# A Nanobody on the HicA Toxin: Reading an Interface Change by Change

## The target and its site

The target was HicA, the toxin of a bacterial toxin–antitoxin pair; the sequence used may be one domain of it. The binder was a nanobody, a single antibody domain that reaches its target mainly through three loops. Nothing below was measured: the structures and the binding effects alike were computed.

Target sequence: MPKIPVITPRRLMKILRSLGFQKDHITGSHFVFYHPQTKKRAVVPRHLKDLPKGTLMSILREVGISKEEFGSLL

Starting binder sequence: QVQLQESGGGLVQPGGSLRLSCAASGSTFPIFKMGWYRQPPGKQREWVATIYVDGIIVYADSVKGRFAISRDNAKNTVYLQMNDLKPEDTAVYYCNARVLPENSWGQGTQVTVSS

The two are predicted to dock like this:
Amino acid sequence: MPKIPVITPRRLMKILRSLGFQKDHITGSHFVFYHPQTKKRAVVPRHLKDLPKGTLMSILREVGISKEEFGSLL
Amino acid sequence: QVQLQESGGGLVQPGGSLRLSCAASGSTFPIFKMGWYRQPPGKQREWVATIYVDGIIVYADSVKGRFAISRDNAKNTVYLQMNDLKPEDTAVYYCNARVLPENSWGQGTQVTVSS
């Protein structure tokens, strides 16, 4: 399986914005992003230095970005 | 449900070119991404290229510089231009679309690169 680097929530949010996601609101300890055209949502933790790999993979799965695609978006 | 139909496969000599098409039909829009995967003989399906709804394009390293994905929004059709084909590109090529939580897949089109 391809290796996914350790990334920050800030880096993930930059990638989401490049794919058309917009910050919608904050709920507790998370940023909620929304994609206006597809109505997809992404929920990103706001107070972590680095995203745990399991958390990152869960977010990517929910958004519909494969591990391979994500490696090429970095 | 989105339905996908691939076309354009065939037999080609090394160094040759083919253009695959994938027509999407169905009641569901918008489509977050469309892309191509391939399954070489005896191997698992592998990712080739993706085009996102906002126009971002990404490729697998093995095809960068040789393959080009494009989209015609008026026809709901995605294309894969394959140039400088090599025997290792031999595979069944599948179109994929991600709509909400589901993936839709085409039936596949065979590409064979052989002398």
């Amino acid at each position: 399986m391809p290796k996914i680097p350790v990334i920050t929530p800030r880096r993930l949010m930059k990638i989401l914005r490049s794919l058309g996601f917009q910050k919608d609101h904050i709920t507790g300890s998370h940023f909620v992003f929304y994609h206006p055209q597809t109505k997809k949502r992404a929920v990103v933790p706001r107070h972590l230095k680095d995203l745990p790999k399991g958390t990152l993979m869960s977010i990517l799965r929910e958004v519909g970005i494969s591990k391979e695609e994500f490696g090429s978006l970095l | 449900q989105v339905q996908l139909q691939e076309s354009g496969g065939g037999l080609v000599q090394p160094g040759g070119s083919l253009r695959l098409s994938c027509a999407a039909s169905g009641s569901t829009f918008p489509i977050f991404k469309m892309g191509w995967y391939r399954q070489p003989p005896g191997k698992q399906r592998e990712w080739v290229a993706t085009i996102y709804v906002d126009g971002i394009i990404v490729y697998a390293d093995s095809v960068k510089g040789r393959f080009a994905i494009s989209r015609d929004n008026a026809k709901n059709t995605v294309y894969l231009q394959m140039n400088d084909l090599k025997p290792e590109d031999t595979a069944v090529y599948y179109c994929n679309a991600r709509v909400l939580p589901e993936n839709s897949w085409g039936q596949g089109t065979q590409v064979t690169v052989s002398s």

Residues are numbered straight along each chain, not by an antibody scheme.

The site mixed three kinds of surface. Target Leu19 and Leu73 offered grease, target Glu68 and Glu69 offered negative charge, and a stretch around target Phe21, His35, Thr38 and Lys40 offered a mixed face. In the starting model, binder Phe32 in the first loop lay on that mixed face, and binder Lys33 paired with target Glu69. The second loop covered Leu19, Leu73 and Glu69. The starting design was the first "current lead", the design against which each mutant was judged.

## The first loop and its phenylalanine

The first mutant had leucine in place of Pro30, glycine in place of Phe32 and arginine in place of Tyr52. In the lead, Pro30 rested on target Gln37, Phe32 covered Phe21, His35, Thr38 and Lys40, and Tyr52 in the second loop touched Leu19 and Leu73 and hydrogen-bonded to Glu69. Applied to this binder, the three changes together were predicted to be severely detrimental to binding the target, and the lead stayed as it was. The model found no arrangement it could trust. Losing one aromatic ring and replacing another with a charged chain probably stripped away greasy contact, though the three effects could not be separated.

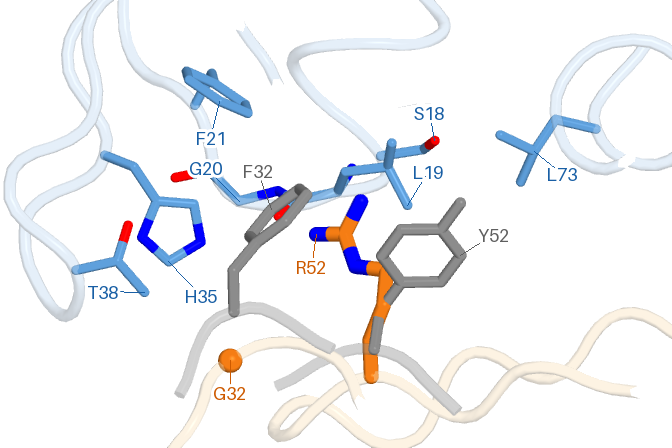
Phe32 to glycine and Tyr52 to arginine, laid onto the earlier design's pose, with old side chains in gray, new ones in orange and target residues, including Leu19, Phe21, His35 and Leu73, in blue. These views use one predicted model apiece and draw its polar contacts as dashes; the text counts only contacts that most of the models share.

The next mutant, again built on the starting design, carried leucine in place of Phe32 and histidine in place of Val53. Phe32 had the contacts just described, while Val53 only grazed His35, Gln37 and Thr38. The paired change seemed, by prediction, to hurt badly, and it was not kept. No reliable placement emerged. Leucine is greasy but lacks a flat ring, which may have mattered; the share owed to histidine was unknown.

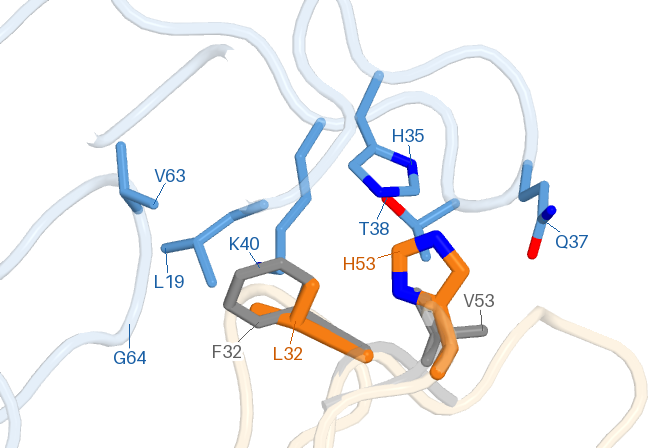
Phe32 to leucine and Val53 to histidine, laid onto the earlier design's pose, near target His35, Gln37, Thr38 and Lys40.

## The charged edge

Here glutamate replaced Lys33, isoleucine replaced Val58 and glutamine replaced Arg98. Lys33 had formed a salt bridge with target Glu69 and a hydrogen bond to the backbone of Gly64. Val58 had lain against Glu69, Ser72 and Leu73, and Arg98, in the third loop, had sat near Lys40, a residue of like charge. This mutant was predicted to bind the target far less avidly than the current lead, so the lead was unchanged. The modelled complex lost its definition. A likely contributor was glutamate at position 33, which would set negative charge against negative charge at Glu69.

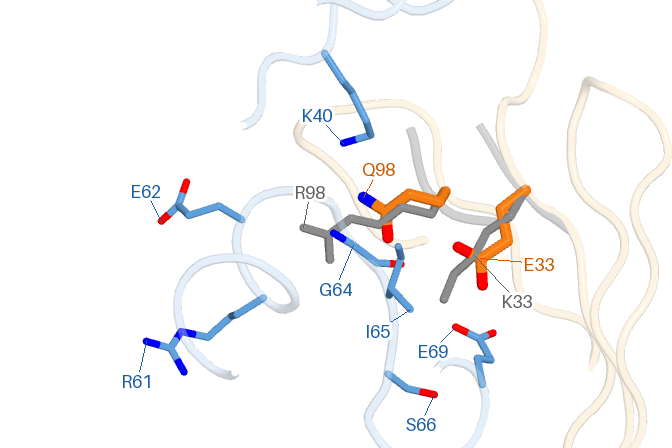
Lys33 to glutamate and Arg98 to glutamine, laid onto the earlier design's pose, near target Lys40, Glu62, Gly64 and Glu69.

## The outlying loop positions

Asparagine then took the place of Ile31, and leucine that of Pro101. Ile31 had only brushed target Thr38, and Pro101, in the third loop, had no lasting contact. With both changes, the interaction was predicted to be essentially undisturbed, and the lead was kept. Asn31 still only brushed Thr38, Leu101 came lightly against Glu62, and Phe32 picked up a contact with Ile65. Neither position seemed to carry much of the interface, which would explain the tolerance.

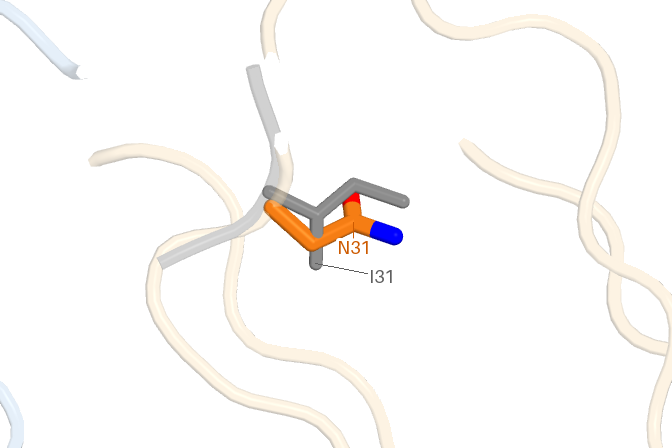
Ile31 to asparagine, with no target residue close enough to be drawn.

## The leucine patch

Next came a single change, glutamate in place of Ile56. Ile56, in the second loop, had lain on target Leu19. Against the current lead, this variant was predicted to lose heavily on affinity, and it was dropped. The model no longer gave a dependable interface. A negative charge is a poor partner for a leucine side chain, and that mismatch was the probable cause.

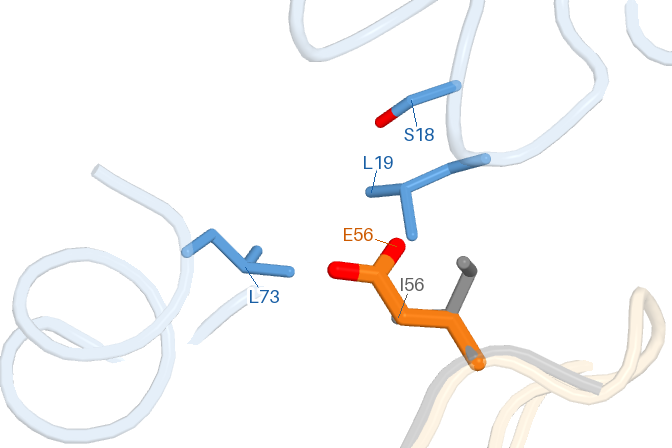
Ile56 to glutamate, laid onto the earlier design's pose, near target Ser18, Leu19 and Leu73.

Another single change put phenylalanine in place of Tyr52, the residue that touched Leu19 and Leu73 and hydrogen-bonded to Glu69. Applied to this binder, it was predicted to be clearly beneficial for binding the target, and it became the current lead. Phe52 kept its hold on Leu19 and still lay against Glu69, though the hydrogen bond was gone; Phe32 also gained Ile65. Perhaps a ring without a polar hydroxyl suited this greasy spot better than the hydrogen bond did.

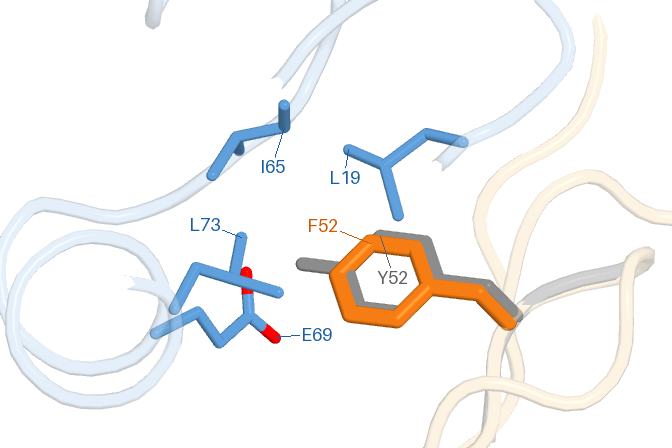
Tyr52 to phenylalanine, near target Leu19, Ile65, Glu69 and Leu73.

With Phe52 in place, the following mutant had glycine for Pro30 and valine for Ile56. Pro30 had rested on Gln37, and Ile56 on Leu19. The two changes together seemed, in the prediction, to help, and both were carried forward. Gly30 only skimmed Gln37 and Thr38, while Val56 remained on Leu19. The contacts did not explain the gain, nor did they show which change brought it.

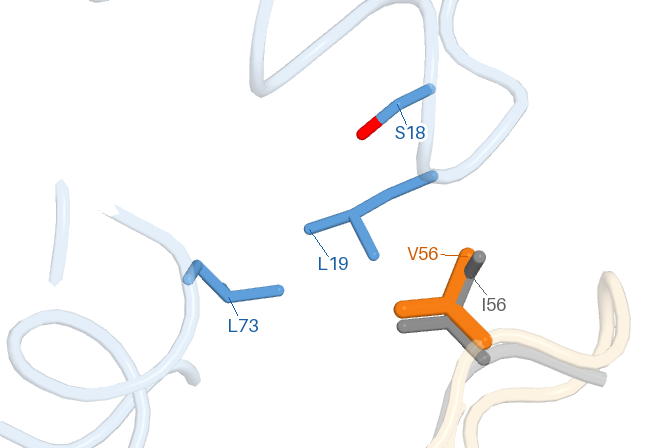
Ile56 to valine, near target Ser18, Leu19 and Leu73.

## The far side of the second loop

Isoleucine in place of Val58 was now tried alone. Val58 touched target Glu69, Ser72 and Leu73. This mutant was predicted to bind the target about as well as the current lead, which stayed in place. Ile58 kept all three contacts; binder Trp47 gained Ser72, while Phe52 let go of Glu69. The two side chains are similar in size and both greasy, so a near tie was reasonable. It also suggested that this change was not the main trouble in the earlier glutamate-33 mutant.

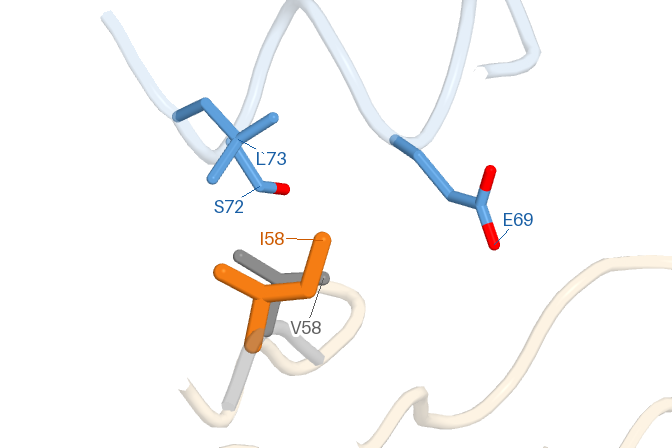
Val58 to isoleucine, near target Glu69, Ser72 and Leu73.

The next pair was leucine in place of Ile31 and tryptophan in place of Phe52. Ile31 still just brushed Thr38, and Phe52 lay on Leu19, Glu69 and Leu73. With both changes, the interaction was predicted to be undermined, and the lead was retained. Trp52 held the same three target residues, but Phe32 lost Ile65 and Val58 lost Glu69, even as Trp47 gained Ser72. The larger ring may have crowded its neighbours, though leucine 31 could not be ruled out.

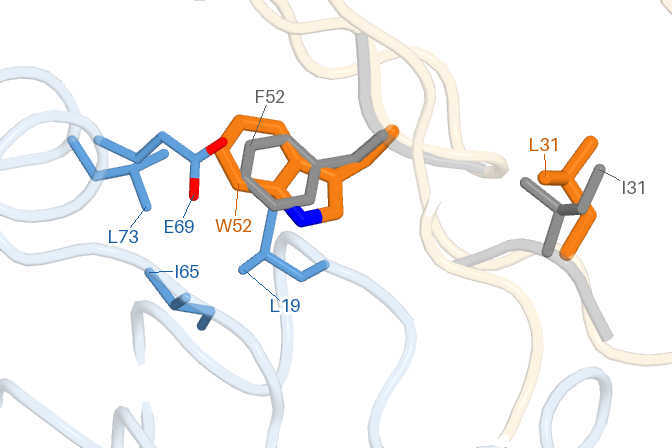
Phe52 to tryptophan and Ile31 to leucine, near target Leu19, Ile65, Glu69 and Leu73.

Then phenylalanine replaced Tyr59, whose backbone hydrogen-bonded to target Ser72. Against the current lead, this variant was predicted to tie on affinity, and it was not adopted. The backbone bond survived. Since a backbone makes that contact, swapping the side chain would be expected to matter little.

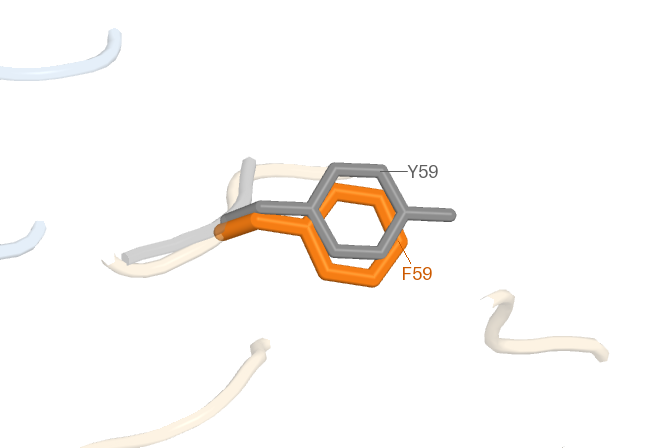
Tyr59 to phenylalanine, with no target residue close enough to be drawn.

## The third loop and Lys40

A triple mutant followed, with threonine in place of Phe29, glycine in place of Leu100 and aspartate in place of Pro101. Phe29 had only grazed Gln37, Leu100 had lain against Lys40, and Pro101 had no lasting contact. Applied to this binder, the set was predicted to be beneficial for binding the target, and all three changes entered the lead. Thr29 made no steady contact, Gly100 hydrogen-bonded to Lys40 through its backbone, and Asp101 came near Lys40 and Glu62. Phe32 also reached Val63. Negative charge near Lys40 is plausible chemistry for a gain, but no single change could claim it.

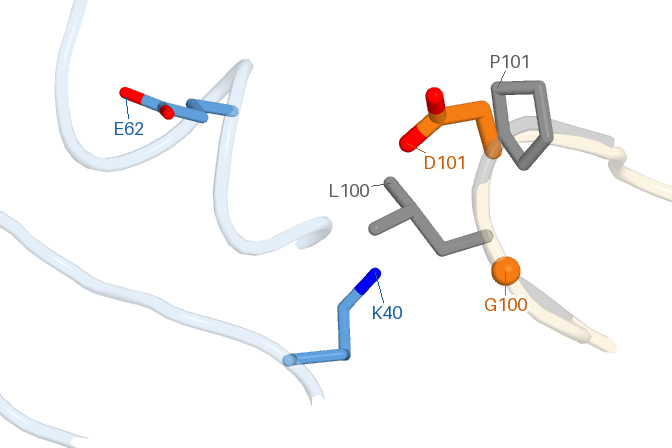
Leu100 to glycine and Pro101 to aspartate, near target Lys40 and Glu62.

## The mixed face under Phe32

Arginine was next placed at Phe32, which by now covered Phe21, Thr38, Lys40, Val63 and Ile65. The change seemed, by prediction, to hurt severely, and the lead stood. The model could not place the binder with confidence. Arginine would bring positive charge to a surface that is largely greasy and already holds Lys40, a likely reason for the loss.

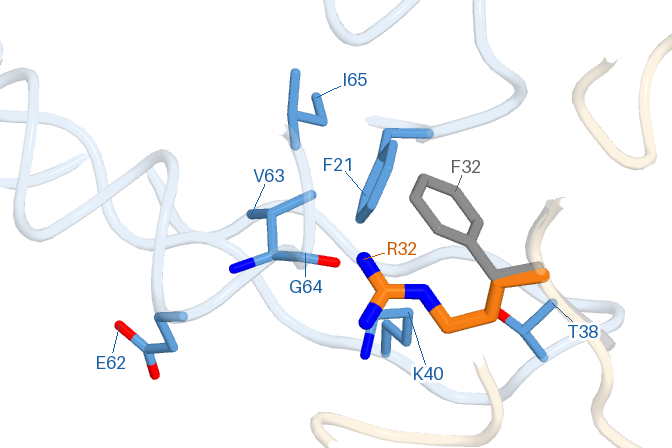
Phe32 to arginine, laid onto the earlier design's pose, near target Phe21, Lys40, Val63 and Ile65.

## The turn of the second loop

One mutant had glutamine in place of Val53 and phenylalanine in place of Asp54. Val53 grazed His35, Gln37 and Thr38, and Asp54 lay against Leu19. This mutant was predicted to bind the target less avidly than the current lead and was set aside. Gln53 settled on Gln37 and Phe54 on Gly20, while Val56 gained Ser18. In exchange, Phe32 lost Val63, and the third loop lost its backbone bond to Lys40. The bulk of Phe54 may have shifted the binder, though the two changes were not separated.

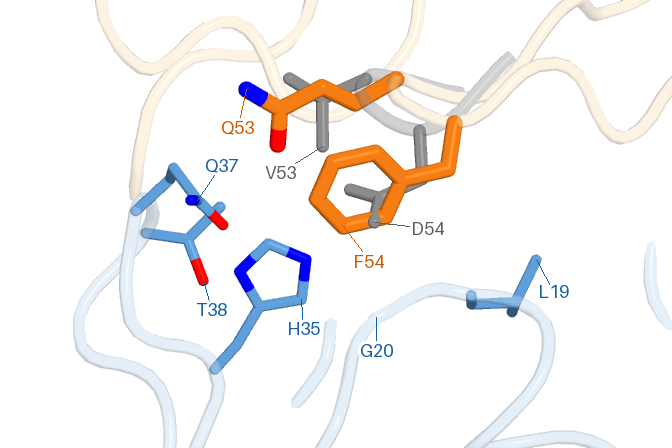
Asp54 to phenylalanine and Val53 to glutamine, near target Leu19, Gly20, His35 and Gln37.

Alanine was then tried alone in place of Asp54, the residue against Leu19. Due to this change, the interaction was predicted to be reinforced, and alanine was carried forward. Ala54 still touched Leu19. Removing a charge from beside a greasy leucine, without adding bulk, was the likely benefit.

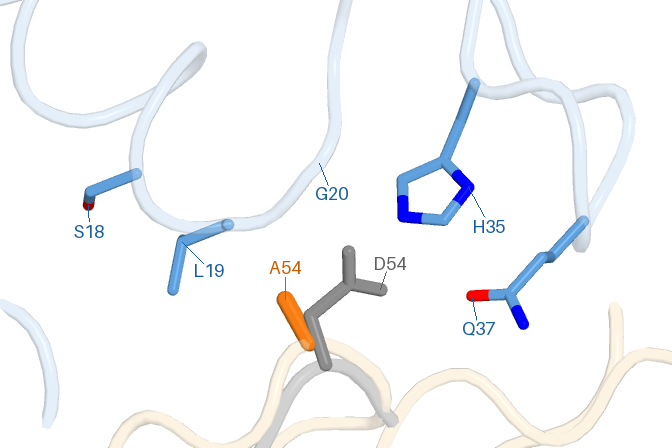
Asp54 to alanine, near target Ser18, Leu19, Gly20 and Gln37.

## The two phenylalanines

Leucine now replaced Phe32 on its own. Phe32 lay on Phe21, His35, Thr38 and Ile65. Against the current lead, this variant was predicted to lose on affinity, and it was rejected. Leu32 held Thr38 and met Gly64, but gave up the other three. Without an aromatic ring, leucine probably covered less of this face.

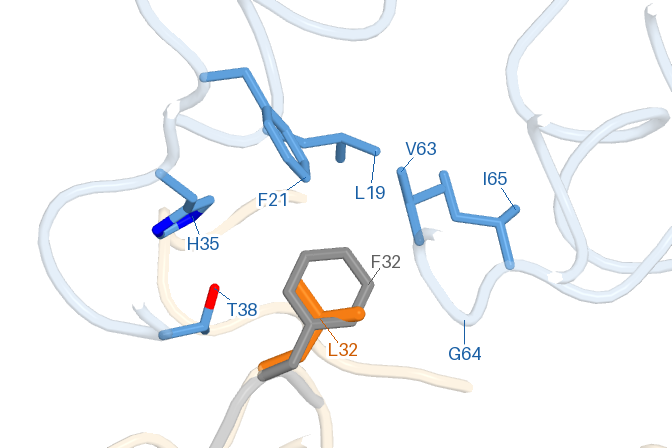
Phe32 to leucine, near target Phe21, His35, Thr38 and Ile65.

A triple mutant brought isoleucine for Phe52, tyrosine for Ala54 and valine for Gly100. Phe52 covered Leu19, Glu69 and Leu73, Ala54 touched Leu19, and Gly100 only skimmed Lys40. Applied to this binder, the combination was predicted to be strongly detrimental to binding the target, so the lead did not move. Ile52 kept only Leu19, Tyr54 reached Leu19 and Gly20, and Val100 made a backbone hydrogen bond to Lys40; Phe32 lost His35. The missing ring at position 52 was one plausible cause among three.

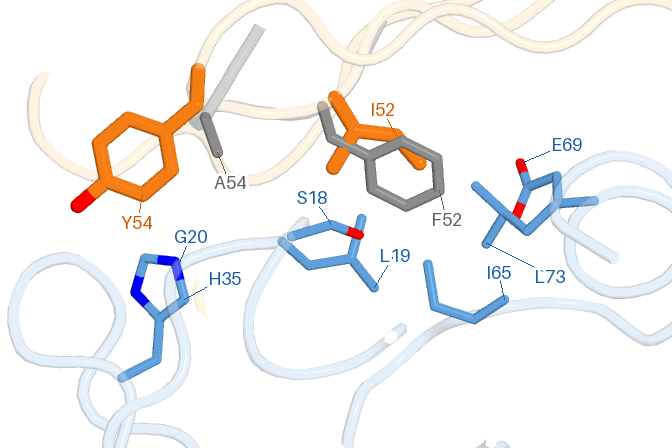
Ala54 to tyrosine and Phe52 to isoleucine, near target Leu19, Gly20, Glu69 and Leu73.

Arginine in place of Phe52 was then paired with isoleucine in place of Arg98. Phe52 had the contacts just given, and Arg98 lightly touched Arg61, Glu62 and Gly64. The pair seemed, in the prediction, to hurt greatly, and neither change was kept. The complex again had no trustworthy arrangement. A charged chain facing Leu19 and Leu73 was a probable factor, but the loss of Arg98 was mixed in.

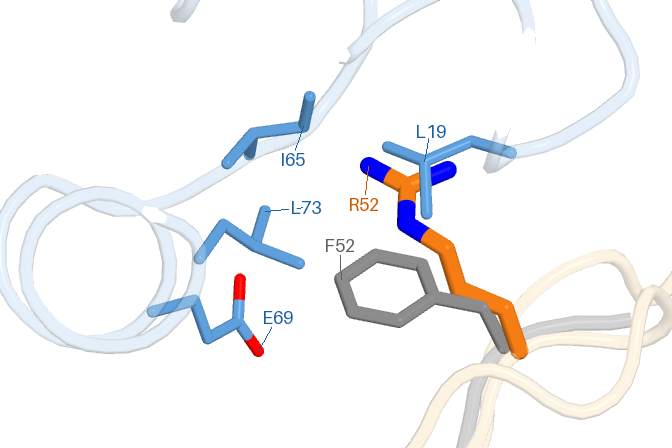
Phe52 to arginine, laid onto the earlier design's pose, near target Leu19, Ile65, Glu69 and Leu73.

Tyrosine was tried at Phe32, which still lay on Phe21, His35, Thr38 and Ile65. This mutant was predicted to bind the target less avidly than the current lead, and phenylalanine stayed. Tyr32 kept Phe21, His35 and Thr38 but lost Ile65, and Phe52 lost Glu69. The added hydroxyl may have sat poorly on a greasy part of the surface.

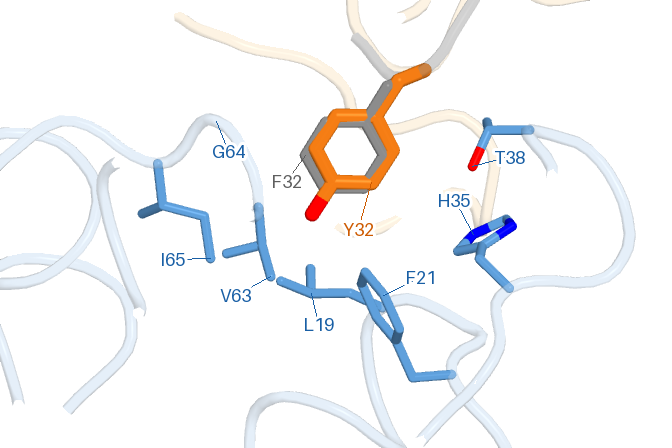
Phe32 to tyrosine, near target Phe21, His35, Thr38 and Ile65.

## The rim of the first loop

Asparagine was placed at Gly30, which only skimmed Gln37 and Thr38. With this change, the interaction was predicted to be practically undisturbed, and glycine was retained. Asn30 skimmed the same two residues, in keeping with a position that does little work.

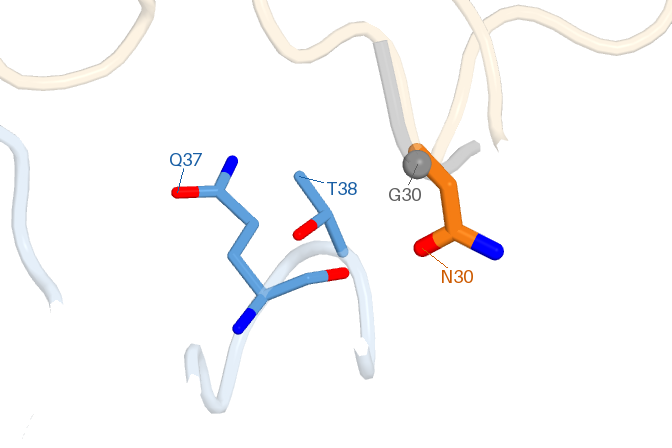
Gly30 to asparagine, near target Gln37 and Thr38.

## The finished interface

The overall best was therefore the lead that took alanine at position 54. It was predicted to bind far better than the starting design, and its modelled interface was confident. Asp101 now formed a salt bridge with target Lys40.

Final binder sequence: QVQLQESGGGLVQPGGSLRLSCAASGSTTGIFKMGWYRQPPGKQREWVATIFVAGVIVYADSVKGRFAISRDNAKNTVYLQMNDLKPEDTAVYYCNARVGDENSWGQGTQVTVSS

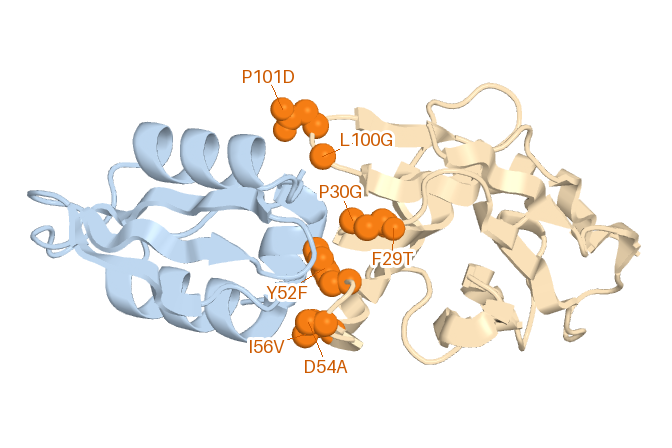
The whole final complex, with the target in pale blue, the binder in pale orange and the side chains that differ from the start as orange spheres.

## What this target wants from a binder

The predictions favored an aromatic, uncharged side chain at binder position 32, over target Phe21, His35, Thr38 and Ile65. Phenylalanine was preferred there: leucine and tyrosine each lost ground alone, and arginine lost far more.

They also favored phenylalanine at position 52, over Leu19 and Leu73. It beat tyrosine directly. Tryptophan, isoleucine and arginine all appeared in losing mutants, but always with other changes, so their own costs remain uncertain.

Around Leu19, small or medium greasy side chains did well. Valine served at position 56, where glutamate was predicted to be ruinous. At position 54, alanine improved on aspartate, while the bulky aromatics there came only in losing combinations. Position 58 accepted valine or isoleucine.

Charge was best matched to its partner. Lys33 faced Glu69, and Asp101 faced Lys40. Reversing the charge at position 33 looked unwise, though it was never tested alone, and the aspartate arrived with two other changes.

Positions 30 and 31 touched little. Asparagine was tolerated at both, though at 31 only alongside another change, so the predictions favored spending design effort elsewhere. Above all, they advised against placing charge on the greasy patches and against trading away the ring at position 32.